The starting design is a 116-residue nanobody modelled against an AraC effector-binding domain-containing protein from Pseudomonadota. All structures and effects on binding here are a prediction model's presumably reasonable guesses, not measurements.

Target sequence: MEIQIVEFPEAAVAAVEHRGPPELEHETSQRLIRWRMRNGISPQQGRTFGIHYTDPGRIAPELHRADFCVSYSGHIEPNDEGVVAKVIPRLRCAVARHTGSRRYITAADYLGRVWLPQSGETAGAFPIFFRYVNVGPGVQEHEMLTDVYLPLGAIAET

Starting design: QLQLVESGGGLVQAGGSLRLSCTASGSFVSGGWFRQGPGKEREFVAYIIGSSAVIYYADSVKGRFTISRDNAKNTLYLQMNSLKSEDTAVYYCAADLDTPRFKPVWGKGTRVTVSS

Predicted structure:
């Protein structure tokens, strides 16, 4: 698997917060989609992200936290979909591309558990996040491309 | 604090087999094995995620090594078959804690020497 170290530029986003079982993430993402459509924001005009604050394999499902995000730097009025403004900061990241189903993104486990321990790097404080490279009704599951961003910390001195 | 103790290393002839064990002082979510050969950087060997739904192997050990775990004993195993001189290394166990993600705890290592 090809791993690259990149500088992720700061990104302003419109985000909807998911709190609860991973199986219900689809319902949460529908709130962002409805808000986006009401505000005339095409998914092709920007980037789509998922930020995972918790590891789904290590926490009770009702405590799972993730954000679904779309590029957006304008004003966000109070709304019943729960969409708020957030910023993904400028970060140095290790990046791997995952092809296929987004139900289990194996590239994330590879990057954090296989690559990172042998890389000489350490994980940074910001959560692992995903860029959903291609989205929309015409994208088949086997065509799905997801870039996995693992934020890095400073290299620890021994 | 989680502590890991490896055992089962030793001297073995090429073509032989050896089983490494790594016993943790408490439960862990995921764990695996890394190794460092003479004059080499530490390299990945095998890793098992969660309840063994996903297992990774380095290409150099696929088909020869098998990782497994016994959750009741908080123990990881590495079954090493068809050993080669290139497998000579210190083998380190790593496991995830309930601390910040992707910060594994490491064992002290167990030495494996494969003679020709």
């Amino acid at each position: 698997m090809e791993i690259q170290i990149v500088e992720f530029p700061e990104a302003a986003v419109a985000a909807v917060e998911h709190r609860g079982p991973p199986e219900l993430e689809h319902e949460t993402s529908q709130r962002l989609i409805r808000w986006r459509m009401r505000n005339g924001i095409s998914p092709q005009q920007g980037r789509t992200f998922g930020i995972h604050y918790t590891d789904p394999g290590r926490i009770a499902p009702e405590l799972h936290r993730a954000d679904f995000c779309v590029s957006y730097s304008g004003h966000i009025e109070p709304n019943d979909e729960g969409v708020v403004a957030k910023v993904i900061p400028r970060l140095r990241c290790a990046v791997a591309r995952h092809t296929g189903s987004r139900r289990y993104i194996t590239a994330a486990d590879y990057l954090g558990r296989v690559w990172l321990p042998q890389s000489g790097e350490t994980a940074g404080a910001f959560p692992i996040f995903f860029r959903y490279v291609n989205v929309g009704p015409g994208v088949q599951e086997h065509e799905m491309l997801t870039d996995v961003y693992l934020p890095l910390g400073a290299i620890a001195e021994t | 604090q989680l502590q890991l103790v490896e055992s089962g290393g030793g001297l073995v002839q090429a073509g032989g087999s050896l089983r490494l064990s790594c016993t943790a002082s408490g439960s862990f979510v995921s764990g695996g094995w890394f190794r460092q050969g003479p004059g080499k950087e530490r390299e990945f060997v095998a890793y098992i995620i969660g309840s063994s739904a996903v297992i990774y192997y380095a290409d150099s050990v696929k088909g020869r090594f098998t990782i497994s775990r016994d959750n009741a004993k908080n123990t990881l195993y590495l079954q090493m078959n068809s050993l080669k001189s290139e497998d000579t290394a210190v083998y380190y166990c790593a496991a995830d804690l309930d601390t910040p993600r992707f910060k594994p705890v490491w064992g002290k290592g167990t030495r494996v020497t494969v003679s020709s």

Numbering runs sequentially along each chain, not by an antibody scheme, and residues belong to the binder unless assigned to the target.

The nanobody sits mainly on a helical stretch of the target, from Asp109 to Gln118. Phe34, Phe44, Tyr47, Ile49, Tyr56, Phe102 and Trp106 lie against it, Arg42 hydrogen-bonds to its backbone, and Asp96 pairs with target Arg113. Val29, Leu97 and Arg101 reach a target loop carrying Asp55 and Arg58. Each trial makes one replacement in the parent sequence, meaning the best design so far.

## Trial 1: Asp96 to Gln

Asp96 forms a salt bridge with target Arg113. Replacing it with Gln greatly reduces predicted target engagement, and the variant has no reliable placement. Gln is polar but neutral, so the lost charge pairing is the likely cause.

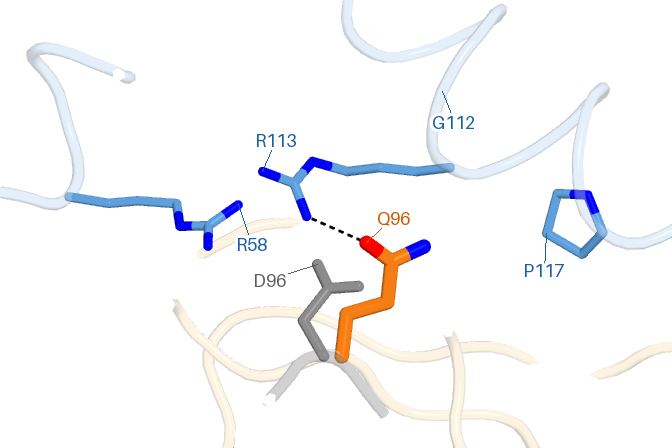
Asp96 to Gln, with the old side chain gray, the new one orange, and target Arg58, Gly112, Arg113 and Pro117 blue. Throughout, dashed lines are the polar contacts of just the one model drawn; the discussion ignores those that don't recur across predictions.

## Trial 2: Pro100 to Lys

Pro100 has no consistent contact with the target. With Lys in place, predicted binding is far weaker than for the parent sequence, and the docking becomes uncertain. Proline restricts the backbone, so it may shape the loop that presents its neighbours.

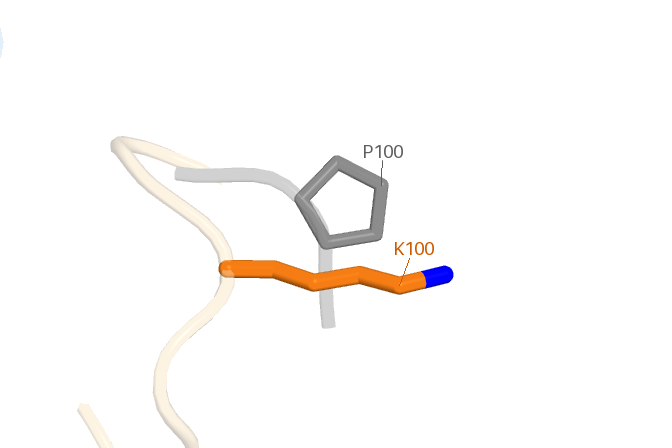
Pro100 to Lys, with no target residue near enough to draw.

## Trial 3: Tyr47 to Gln

Tyr47 rests against target Arg113 and Val114. Following its replacement by Gln, the target is expected to be bound far worse. No dependable arrangement emerges, perhaps because an amide cannot cover the helix as a broad ring does.

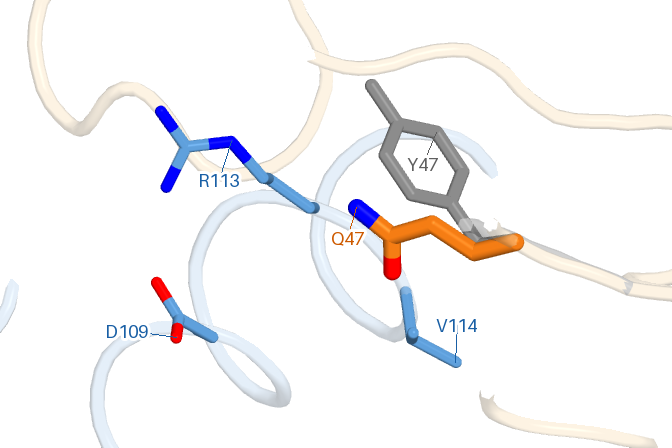
Tyr47 to Gln, overlaid on the parent's pose, with target Asp109, Arg113 and Val114.

## Trial 4: Thr99 to Lys

Thr99 only grazes target Arg58. When Lys is introduced, the modelled complex is tighter, and Lys99 joins the parent sequence. It makes no lasting contact itself, but Arg101 gains a salt bridge with target Asp55, suggesting an indirect benefit through the binder's loop.

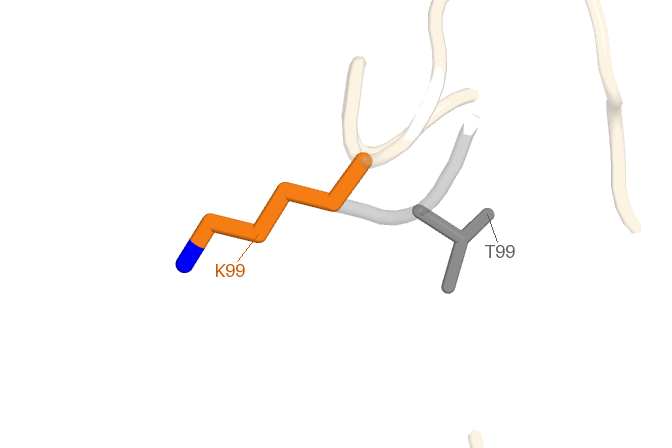
Thr99 to Lys, with no target residue in drawing range.

## Trial 5: Pro100 to Lys

Pro100, now beside Lys99, still lacks a regular target partner. Lys here sharply reduces predicted engagement relative to the parent sequence. The binder cannot be placed with confidence, again consistent with a structural role for proline.

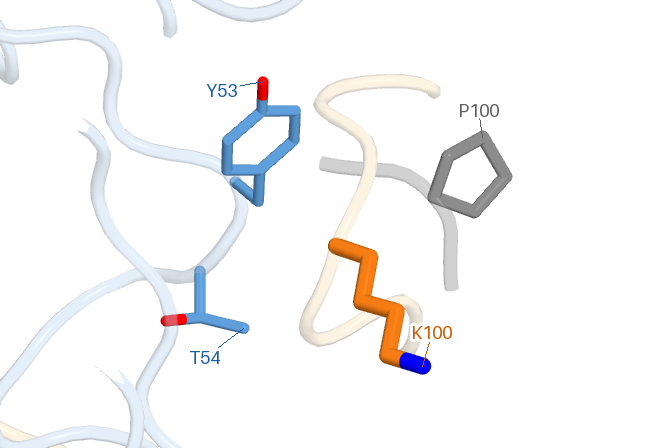
Pro100 to Lys, overlaid on the parent's pose, with target Tyr53 and Thr54.

## Trial 6: Arg101 to Glu

Arg101 lies against target Asp55 and forms a salt bridge with it, though it also sits near the like-charged target Arg113. With Glu in place, computed binding is far weaker, with no trustworthy docking. Reversing the charge probably turns attraction to that aspartate into repulsion.

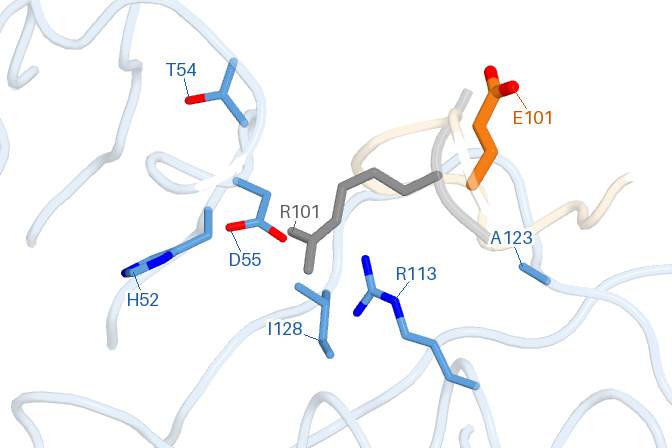
Arg101 to Glu, with target residues including His52, Thr54, Asp55 and Arg113.

## Trial 7: Ser30 to Asn

Ser30 lightly brushes target Arg113. Following the change to Asn, the target is predicted to be bound worse than by the parent sequence. Yet Asn30 hydrogen-bonds to target Arg58 and leans on target Arg113, so the contacts do not explain the loss.

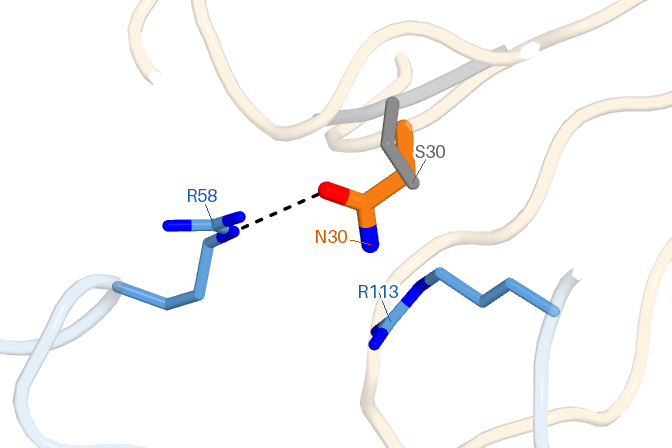
Ser30 to Asn, with target Arg58 and Arg113.

## Trial 8: Asp96 to Glu

Asp96 pairs with target Arg113. When Glu is introduced, the predicted complex is tighter, and Glu96 is carried forward. It bridges to both Arg58 and Arg113 of the target, plausibly because an extra methylene extends the same charge farther.

Other shifts may contribute. Arg101 gains a hydrogen bond to the backbone of target His52, and Tyr56 leaves target Val114. Asp98 loses both an unfavourable approach to target Asp55 and a salt bridge with target Arg113.

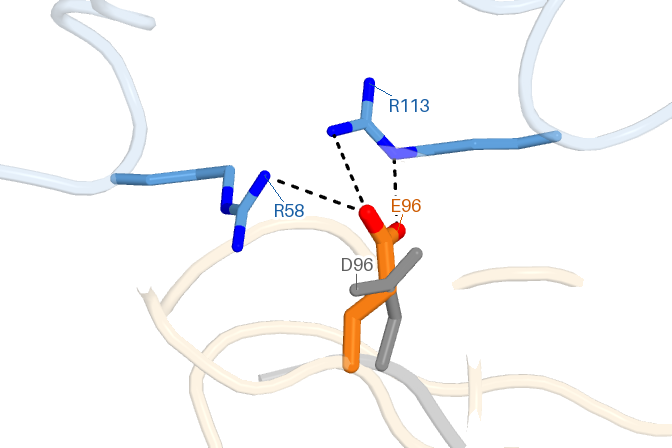
Asp96 to Glu, with target Arg58 and Arg113.

## Trial 9: Phe102 to Ser

Phe102 nestles among target Gly112, Arg113, Ile128 and Leu150. Replacing it with Ser greatly reduces modelled engagement and leaves the binder's position unresolved. A small hydroxyl side chain presumably cannot fill this largely nonpolar site.

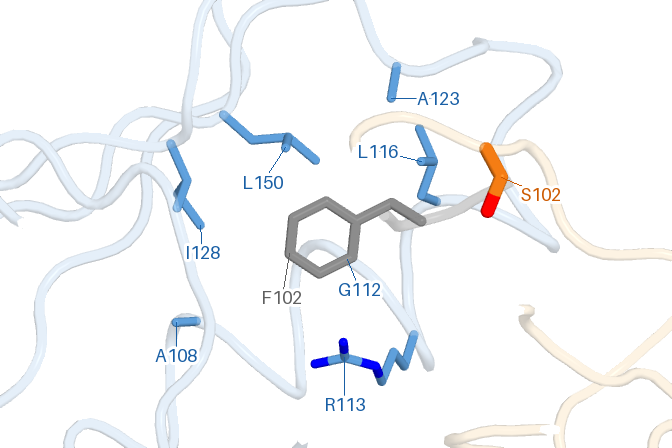
Phe102 to Ser, overlaid on the parent's pose, with target residues including Gly112, Arg113, Ile128 and Leu150.

## Trial 10: Arg101 to Ile

Arg101 now hydrogen-bonds to the backbone of target His52 and rests on target Thr54. With Ile in place, predicted binding is weaker. Ile101 touches target Thr54 and Arg58, while Phe34 loses target Gln118. Nonpolar contact apparently cannot make up for arginine's hydrogen bonding.

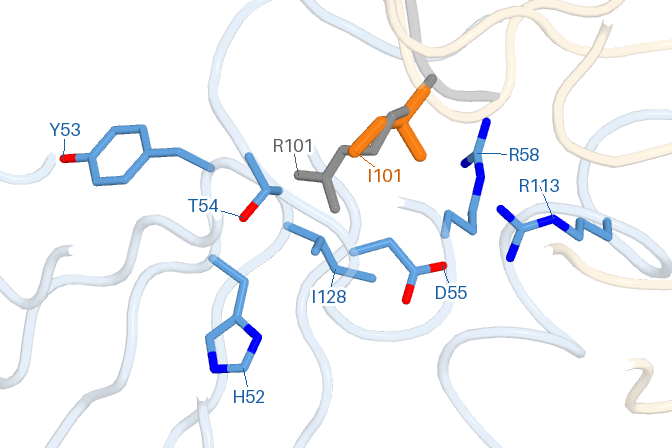
Arg101 to Ile, with target residues including His52, Thr54, Asp55 and Arg58.

## Trial 11: Ser30 to Asn

Ser30 now just skims target Arg58. Following its replacement by Asn, the target is expected to be bound better, and Asn30 enters the parent sequence. Its faint contacts with target Arg58 and Arg113 hardly explain the gain. The parent differs from that of trial 7 only by Glu96, so the effect seems to depend on that residue, which reaches the same arginines.

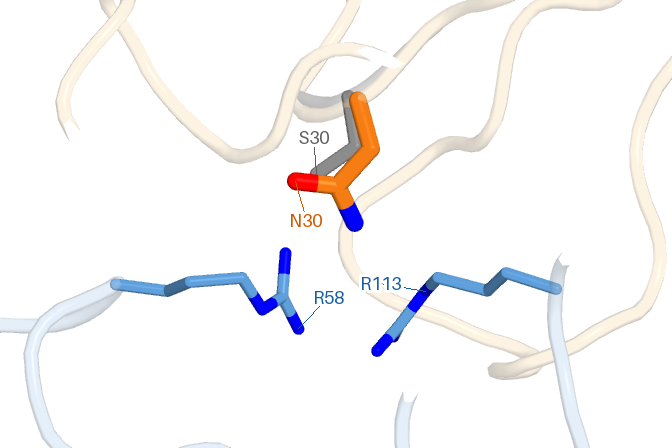
Ser30 to Asn, with target Arg58 and Arg113.

## Trial 12: Ser52 to Thr

Ser52 makes no persistent target contact. When Thr is introduced, predicted binding is about the same, and Ser stays. Thr52 also finds no partner, so its added methyl group probably matters little.

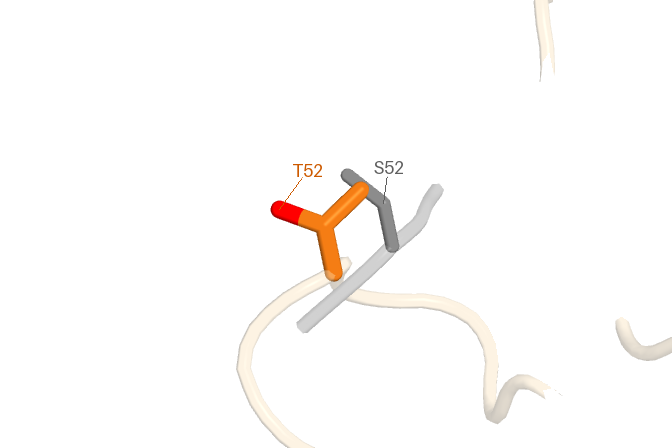
Ser52 to Thr, with no target residue close enough to show.

## Trial 13: Pro100 to Lys

Pro100 remains without a stable target contact in a parent that now carries Glu96 and Asn30. Lys reduces predicted engagement, though less severely than before. Lys100 finds no partner, Asn30 gains a hydrogen bond to target Arg58, and Arg101 comes away from target Thr54, which fits a change in loop shape.

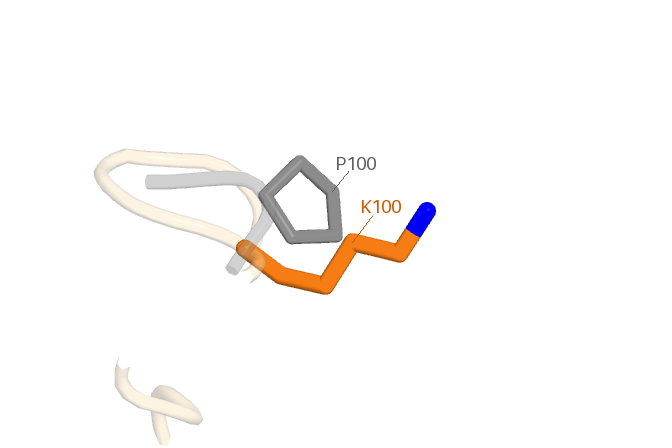
Pro100 to Lys, with no target residue near enough to draw.

## Trial 14: Arg101 to Thr

Arg101 engages the target's His52 backbone, Thr54 and Asp55. With Thr in place, modelled binding is weaker. Thr101 merely grazes target Ala123, and is probably too short to replace arginine's polar bonds. New contacts of Glu96 with target Arg113 and Pro100 with target Thr54 do not appear to compensate.

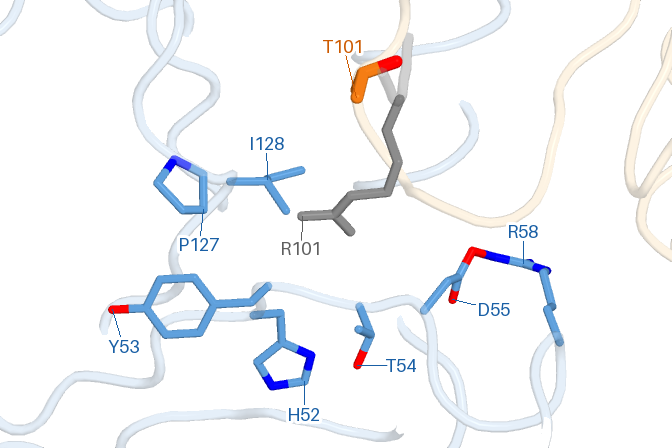
Arg101 to Thr, with target residues including His52, Thr54 and Asp55.

## Trial 15: Lys103 to Ile

Lys103 lies against target Ala123. Following the change to Ile, the target is predicted to be bound worse. Ile103 keeps that contact, so the interface offers no clear explanation.

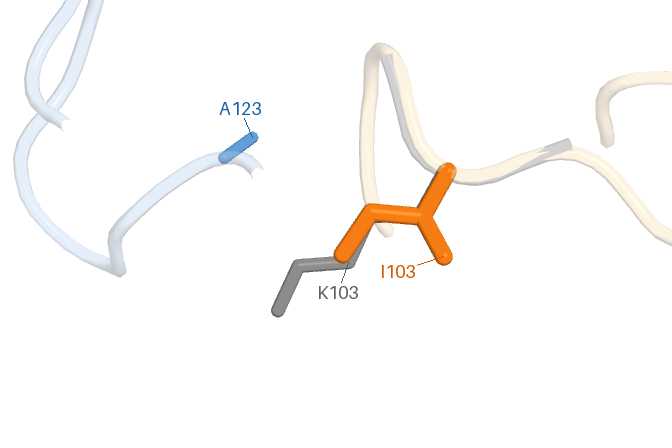
Lys103 to Ile, with target Ala123.

## Trial 16: Tyr56 to Asn

Tyr56 rests on target Asp109 and hydrogen-bonds to it. When Asn is introduced, the computed complex is weaker. Asn56 loses hold of the target, probably for lack of reach, although Tyr47 picks up target Val114 and Ile49 picks up target Arg58.

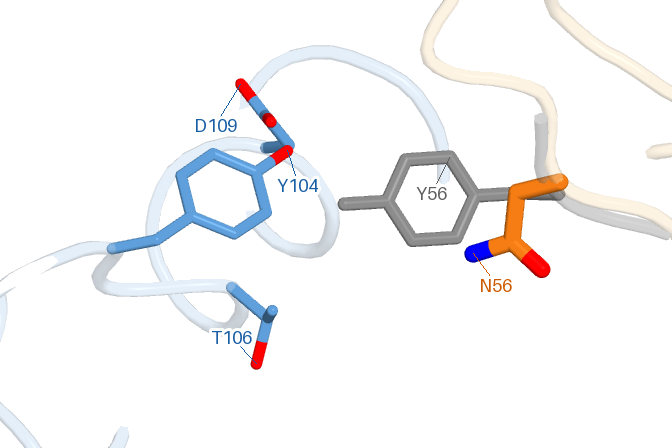
Tyr56 to Asn, with target Tyr104, Thr106 and Asp109.

## Trial 17: Tyr47 to Asp

Tyr47 sits against target Arg113. Asp here greatly reduces predicted engagement, and no reliable placement remains. Taken with the Gln result, this suggests that the site needs the ring's broad surface, even when the substitute could pair with arginine.

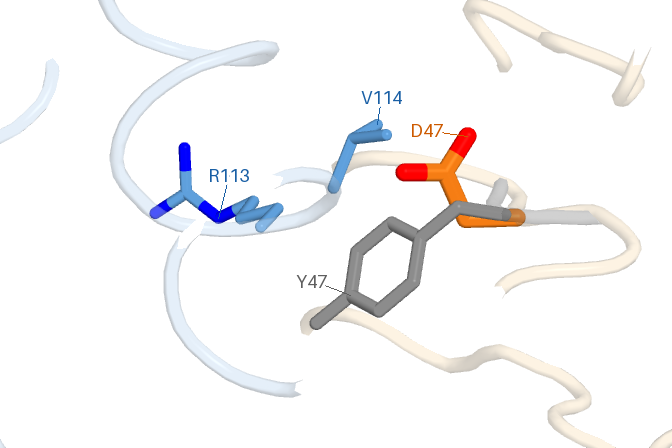
Tyr47 to Asp, overlaid on the parent's pose, with target Arg113 and Val114.

## Trial 18: Leu97 to Arg

Leu97 has no sustained target contact in this parent sequence. With Arg in place, predicted binding is about the same, and Leu is kept. Arg97 also stays clear of the target, which may be why such different chemistry is tolerated.

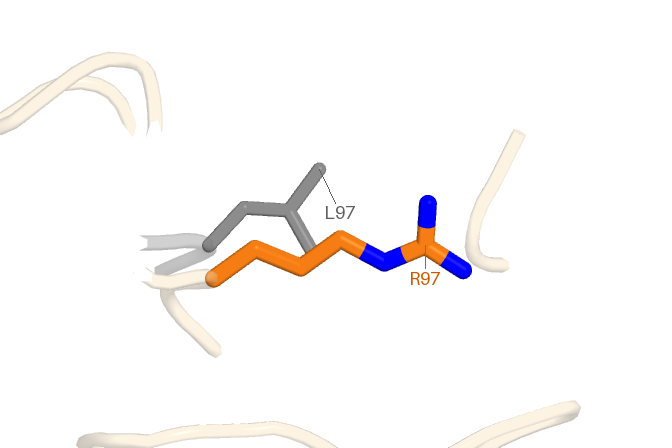
Leu97 to Arg, with no target residue in drawing range.

## The resulting design

The best design combines Thr99 to Lys, Asp96 to Glu and Ser30 to Asn. Its predicted binding is far better than the starting design's, and its interface is modelled with confidence.

Final sequence: QLQLVESGGGLVQAGGSLRLSCTASGSFVNGGWFRQGPGKEREFVAYIIGSSAVIYYADSVKGRFTISRDNAKNTLYLQMNSLKSEDTAVYYCAAELDKPRFKPVWGKGTRVTVSS

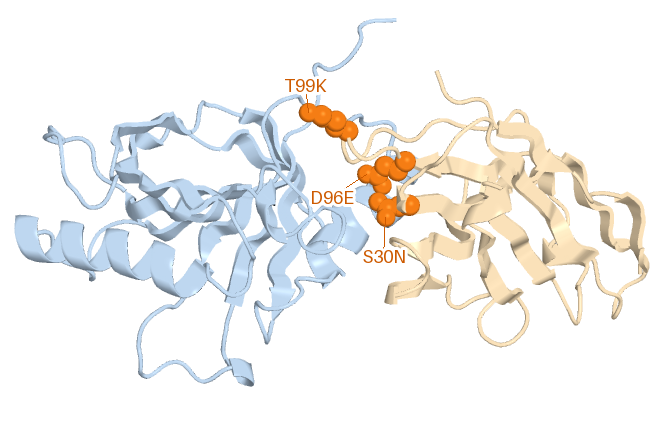
The whole final complex, with the target pale blue, the binder pale orange, and the changed side chains Asn30, Glu96 and Lys99 as orange spheres.

## What this target wants

The predictions favour aromatic side chains along the target's helical face: Tyr47 on target Arg113, Tyr56 at target Asp109, and Phe102 reaching target Ile128 and Leu150. Phe34, Arg42, Phe44, Ile49 and Trp106 also line this face, but are untested.

They also favour matched charges. Position 96 suits an acid facing target Arg113, with Glu preferred to Asp. Position 101 suits arginine, which reaches both Asp55 and the His52 backbone of the target. Pro100 and Lys99 seem to help indirectly, Lys is preferred to Ile at 103, and Asn30 helps only with Glu96 present.

For predicted binding, avoid trading the tested rings for smaller polar groups, neutralising position 96, removing or reversing the charge at 101, or putting Lys in place of Pro100. Positions 52 and 97 tolerate the replacements tried, but a lack of direct contact does not by itself make a position free to change.